Scientist: The target is the (S)-ureidoglycine aminohydrolase cupin domain-containing protein from Mesangiospermae.

Target sequence: MSSSIGSLRFSPSFPLGPRITSRPSPKPLRVYARSDRPLEEIYNVRVERGVSRDRLEELGVERWSSWRSGRCRLPWDWHVDQQVYVVSGEVRVVPEGCRTGERFMRFVAGDLVRYPKWFEADLFFDGPYEERYRFRAYGDDDDDSR

Starting minibinder: RRRGPPSPLAVVFLAADHLNQNGFNVVLEQEGEEPPADSVLREILRELKSYITDERMKRLIDQYL

Computed backbone of the complex, before any changes:
């Protein structure tokens, strides 16, 4: 069966502002070893690195949807869990609540990521970027559909 | 955590993925660095909706048209 809408076009422009590289005056809120924990653990973003072809076949990633971009920034929110396999390029993920430029998660080609429902972040794609993705379900499966 | 309705861009991705789970081959591609204008997202949603038969998905899309 073959039915295609083709590639859809977006026109992003983000005012990223100047990169702040000067010394931060105050110490981050984390004052103990907890500040050393990966953001993935804090925000419950699961990642498997360098995923094998056999693993991808088991998941059926070849039947997942495709997203492609060049360099861009997208503010993003999740109303359902999303699995993402990064085919090429990278994404830097800055969770809502993190100061811009302070800490981020980075996913690159070969990474399989699961973003949890209700996660919010700014996503910075650099590439050419390509991913395969699958949502667990659209809105009907959560208890909060607002 | 509190949230309003999903963003129009998130609905586009959801709708495309829904179609792909139902035998279509929708590929989304971003050109340039800016997020799409709402008018562009509405046009995409109208097109995606034209292939969708699931009533719940159609109702979600209609909130943005």

All structures and binding outcomes discussed here are computed predictions, not measurements.

Relative to the starting design, is the candidate with P to G at binder position 5 a tighter or a looser binder?

Colleague: Neither; its predicted affinity is about the same. The loop proline only grazes target H79, and glycine only grazes target D77, so there seems little to lose. Binder D17 and Q21 let go of target R134 without evident cost. The starting design remains the incumbent.

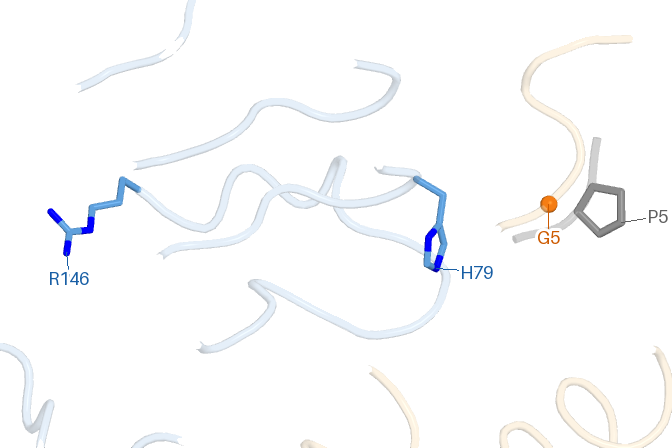
P to G at position 5 near target H79 and R146, with the old side chain gray, the new one orange and target residues blue. Throughout, dashed lines are the polar contacts of just the one model drawn; the text counts only contacts that most of the models share.

Scientist: Does P to G at position 5, together with A to Q at position 10, weaken binding?

Colleague: No, predicted binding looks unaffected. On the binder's first helix, A10 hardly reaches target W76 and D77, whereas glutamine rests against W76 and hydrogen-bonds to the backbone of D77 and H79. The pose shifts and the contacts with target R134 go. The new bonds bring no net gain, and neither mutation is kept.

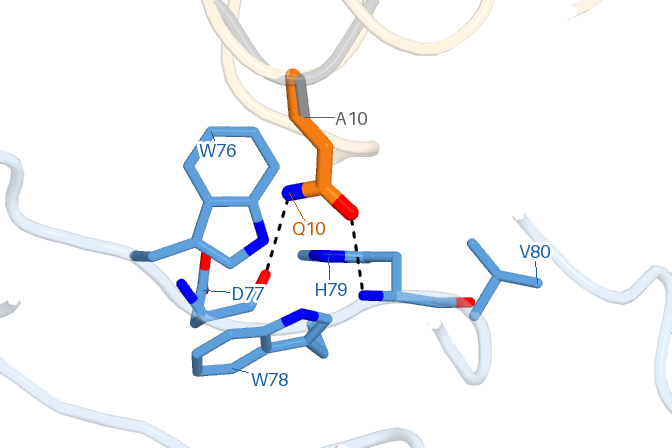
A to Q at position 10 near target W76, D77 and H79, with the old binder laid onto the new pose.

Scientist: Verdict on E to D at position 34?

Colleague: Neutral, as modelled. This loop residue keeps its charge and trades a marginal contact with target F14 for one with R73. The binder shifts, and its P36 and Y51 leave target F10 and I5, apparently harmlessly.

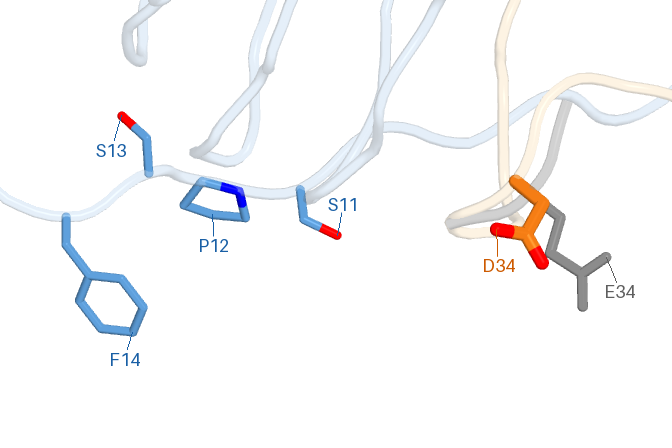
E to D at position 34, with target S11 through F14.

Scientist: Consider L to G at position 41. Does it raise, lower or preserve binding?

Colleague: It lowers predicted binding. L41, on the binder's second helix, lies against target F10, while glycine makes no lasting contact. Removing leucine probably costs hydrophobic packing, and glycine may also loosen the helix. A new hydrogen bond from binder Y64 to target H79 does not compensate.

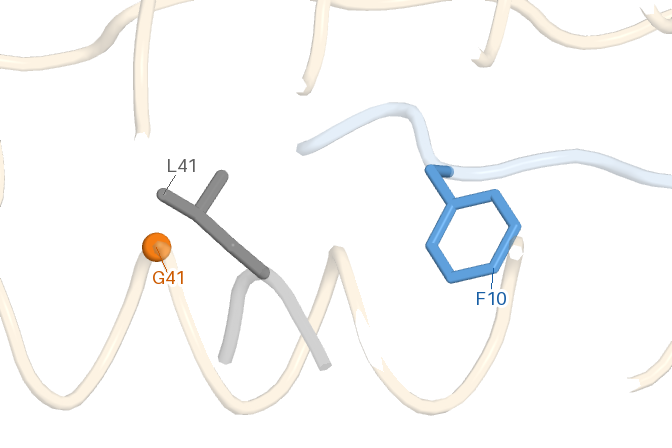
L to G at position 41, with target F10.

Scientist: Does the candidate with E to L at position 31 lose or gain affinity against the incumbent?

Colleague: It loses a great deal of predicted affinity. The loop glutamate forms a salt bridge with target R9, which leucine merely brushes. The pose shifts, and binder L9 comes off target W76. The charge pair may help hold the binder in place.

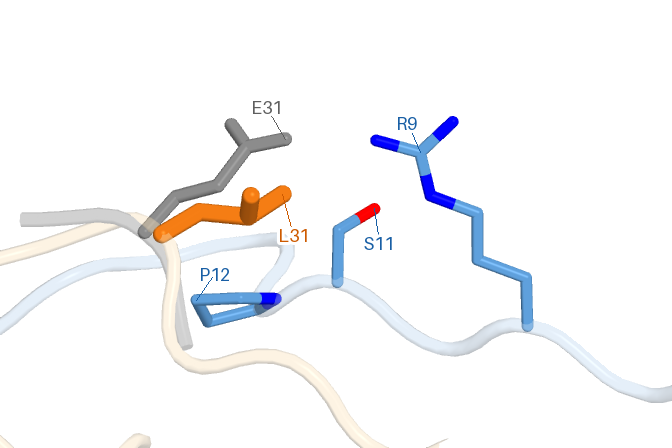
E to L at position 31 near target R9, with the old binder laid onto the new pose.

Scientist: Is the binder tighter or looser with F to R at position 13?

Colleague: Looser, in the prediction. From the first helix, phenylalanine nestles among target W67, W76, Y133 and F135. Arginine keeps W67, Y133 and the backbone hydrogen bond to Y133, and adds a salt bridge with target E131, but loses W76 and F135. That charge pair seems a poor exchange for filling an aromatic pocket.

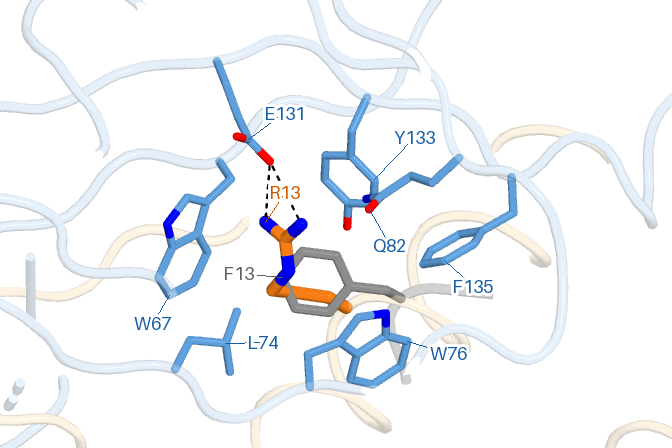
F to R at position 13, with target W67, W76, E131, Y133 and F135.

Scientist: Does L to Q at position 19 weaken binding?

Colleague: Yes, it is predicted to weaken it sharply. This first-helix leucine only skims target I5, and glutamine has no stable partner, so direct contacts hardly explain the drop. The pose shifts; perhaps leucine supports the binder's own fold.

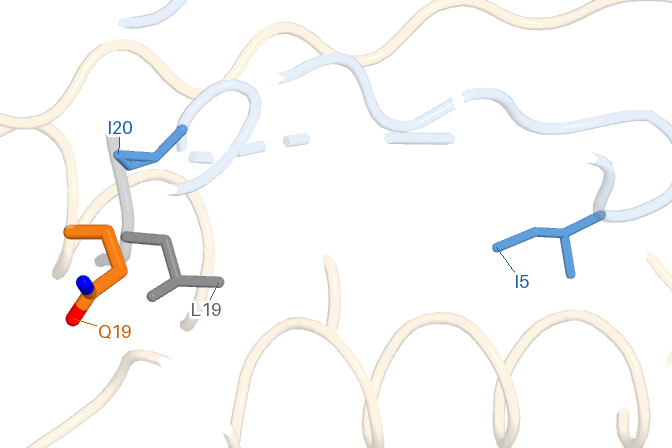
L to Q at position 19, with target I5 and I20.

Scientist: Verdict on R to Y at position 3 with L to G at position 14?

Colleague: Detrimental, as computed. Binder R3, in the opening loop, leans on target W118, and tyrosine loses that contact. In the first helix, L14 covers target F135, which glycine scarcely reaches. A new salt bridge between binder E34 and target R73 does not rescue the pair, and neither mutation can be blamed alone.

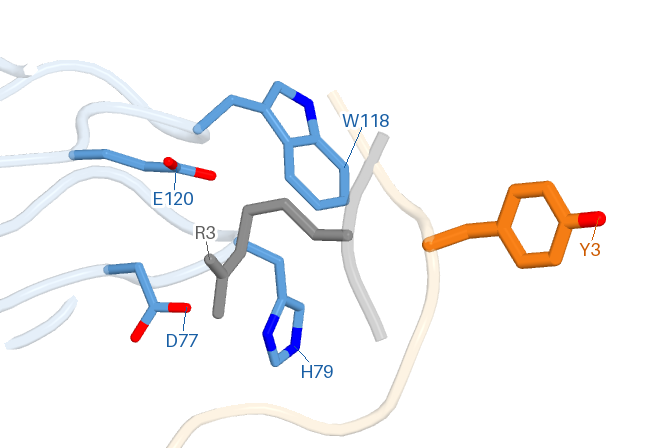
R to Y at position 3, with target W118 and E120.

Scientist: Consider E to Y at position 34. Does it raise, lower or preserve binding?

Colleague: It lowers modelled binding greatly. A faint contact with target F14 becomes a faint one with C72, the pose shifts, and contacts with target R134 and F10 are lost. Neutral candidates show similar losses, so these explain little. Since aspartate is tolerated, this loop may prefer negative charge or less bulk.

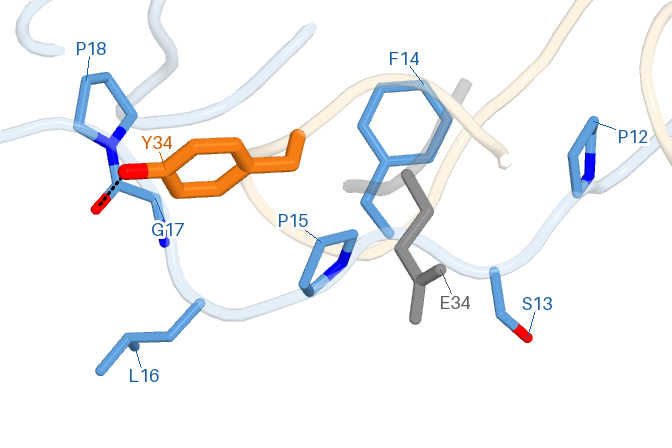
E to Y at position 34, with target P12 through P18.

Scientist: With P to E at position 35 and Y to K at position 51, does the binder lose or gain affinity?

Colleague: It gains predicted affinity, and both mutations enter the incumbent. The loop proline sits against target L74; glutamate instead meets P75 and forms a salt bridge with R73. On the second helix, lysine gives up tyrosine's contact with target I5. The new charge pair is a plausible cause, but neither mutation appears alone.

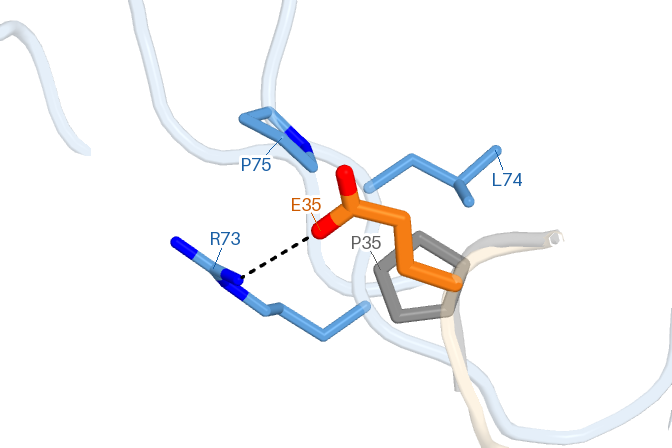
P to E at position 35 near target R73, L74 and P75, with the old binder laid onto the new pose.

Scientist: Relative to this incumbent, is F to L at position 24 tighter or looser?

Colleague: Looser, by prediction. The loop phenylalanine only grazes target S4, and leucine makes no lasting contact. Contacts even appear elsewhere, including a salt bridge from binder E29 to target R9, so the interface changes do not explain the loss.

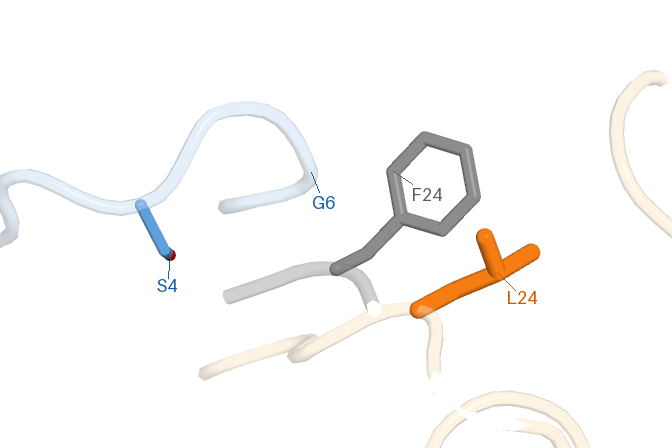
F to L at position 24, with target S4 and G6.

Scientist: Does Q to W at position 30 weaken binding?

Colleague: No, it strengthens predicted binding and is carried forward. On the binder's strand, glutamine touches target W67 and C72. Tryptophan lies against F10 and W67 and keeps the backbone pairing with target R68. As the pose shifts, binder E29 and E34 form salt bridges with target R9 and R73 respectively, and binder E33 pairs its backbone with R73. The large ring probably suits these aromatic neighbours and may help seat the acidic loop.

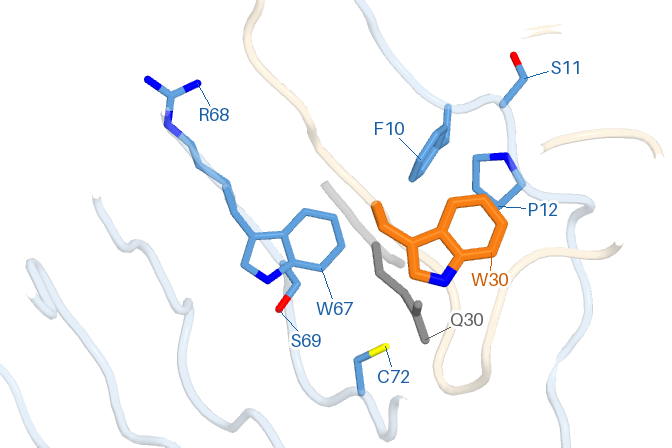
Q to W at position 30, with target F10, W67, R68 and C72.

Scientist: Verdict on F to I at position 13?

Colleague: Strongly detrimental, in the prediction. Isoleucine retains target W67, Y133 and F135 but misses W76. The pose shifts, binder L9 also leaves W76, and binder L28 loses its backbone bond to target S66. Both replacements at position 13 lose W76, suggesting that spanning this pocket takes a broad ring, beyond simple hydrophobicity.

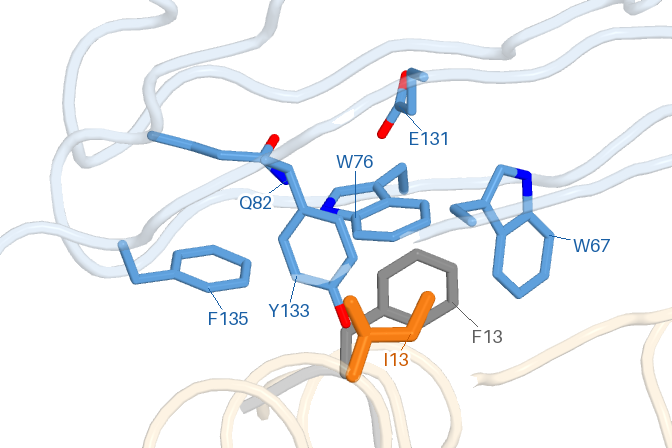
F to I at position 13, with target W67, W76, Y133 and F135.

Scientist: Consider L to R at position 14. Does it raise, lower or preserve binding?

Colleague: It lowers expected binding by a wide margin. Arginine keeps leucine's contact with target F135 and adds V80, but the pose shifts and binder A10 leaves target W76. Placing a charge against these nonpolar side chains probably costs more than the extra contact returns.

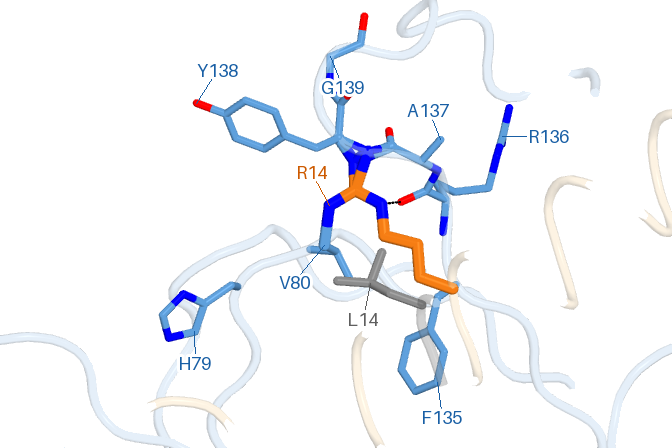
L to R at position 14, with target V80 and F135.

Scientist: Is affinity lost or gained with N to T at position 25?

Colleague: Neither, as predicted, so the incumbent stands. The loop asparagine has a backbone hydrogen bond with target G6, and threonine holds no contact in the shifted pose. That bond appears dispensable.

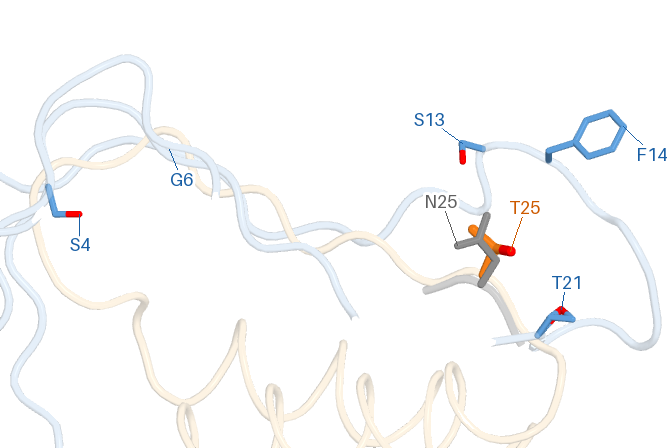
N to T at position 25, with target S4 and G6.

Scientist: Does G to Y at position 23 make a tighter or a looser binder?

Colleague: A looser one, as modelled. The loop glycine skims target S3 and S4, while tyrosine finds no stable partner. The pose shifts, and binder N20 moves its hydrogen bond from target S65 to the R63 backbone. Glycine may permit a turn that tyrosine strains.

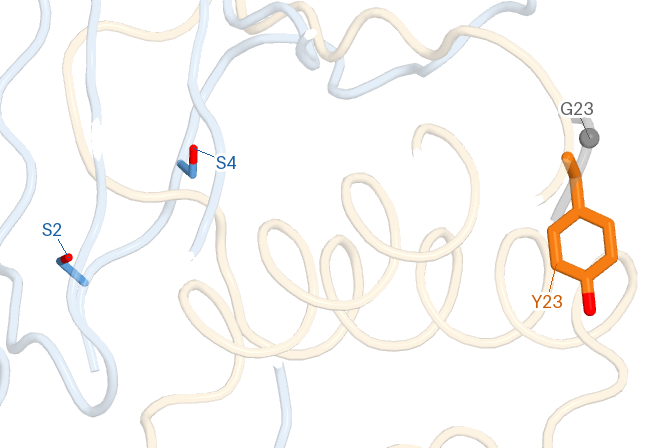
G to Y at position 23, with target S2 and S4.

Scientist: Does A to Q at position 10, now by itself, weaken binding?

Colleague: No, it strengthens predicted binding and joins the incumbent. Alanine now touches target W76; glutamine keeps that contact and hydrogen-bonds to the backbone of D77 and H79. The pose shifts, and binder R3 gains a salt bridge with target E120. The same glutamine bonds bring no gain in the earlier pairing with glycine at position 5, so their value seems to depend on the surrounding sequence.

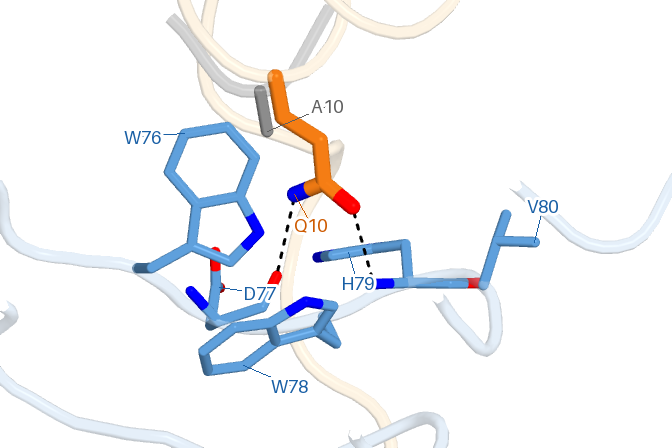
A to Q at position 10, with target W76, D77 and H79.

Scientist: Verdict on E to D at position 33?

Colleague: Severely detrimental, as computed. The loop glutamate has a salt bridge with target R71 and a backbone bond with R73. Aspartate loses both, the pose shifts, and binder E35 comes off target L74. With charge unchanged, the shorter reach is the likely cause.

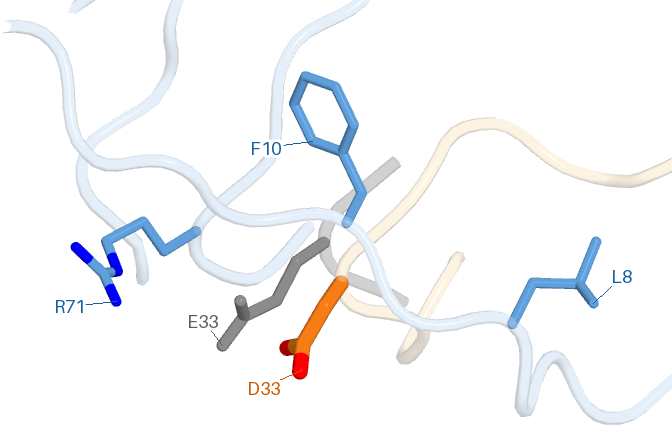
E to D at position 33 near target R71, with the old binder laid onto the new pose.

Scientist: Consider R to L at position 2. Does it raise, lower or preserve binding?

Colleague: It preserves predicted binding and is not kept. Arginine sits near the positive charge of target K117, while leucine has no lasting partner, and binder R1 settles against target W118. Any repulsion at this end of the loop appears minor.

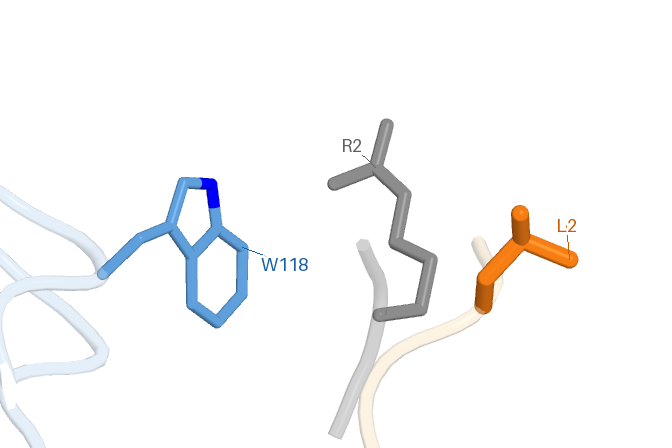
R to L at position 2, with target W118.

Scientist: Which design is best overall?

Colleague: The one carrying A to Q at position 10, Q to W at position 30, P to E at position 35 and Y to K at position 51. It is predicted to bind far better than the start, with a confidently modelled interface.

Final sequence: RRRGPPSPLQVVFLAADHLNQNGFNVVLEWEGEEEPADSVLREILRELKSKITDERMKRLIDQYL

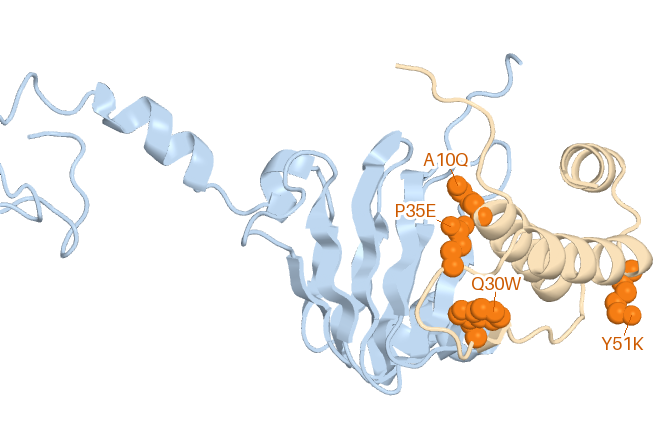
The whole final complex, with the target pale blue, the binder pale orange and side chains that differ from the start as orange spheres.

Scientist: What does this target want from a binder?

Colleague: The predictions favor a helix with an aromatic F13 among target W67, W76, Y133 and F135, flanked by nonpolar L9 and L14. Polar side chains line its edges: binder Q10 reaches the backbone of target D77 and H79, while binder D17 and N20 bond to target S65.

They also favor a strand whose L28 and W30 pair with the target backbone and cover its W67. Glutamates at binder positions 29, 33 and 34 face target R68, R71 and R73, with length apparently important at 33. Binder E35 ends up against target L74 and P75.

The predictions disfavor arginine at binder positions 13 and 14, isoleucine at 13, and hydrophobic replacements for E31 or E34. They also favor keeping binder L41, along with L19, G23 and F24, even though those last three hardly meet the target.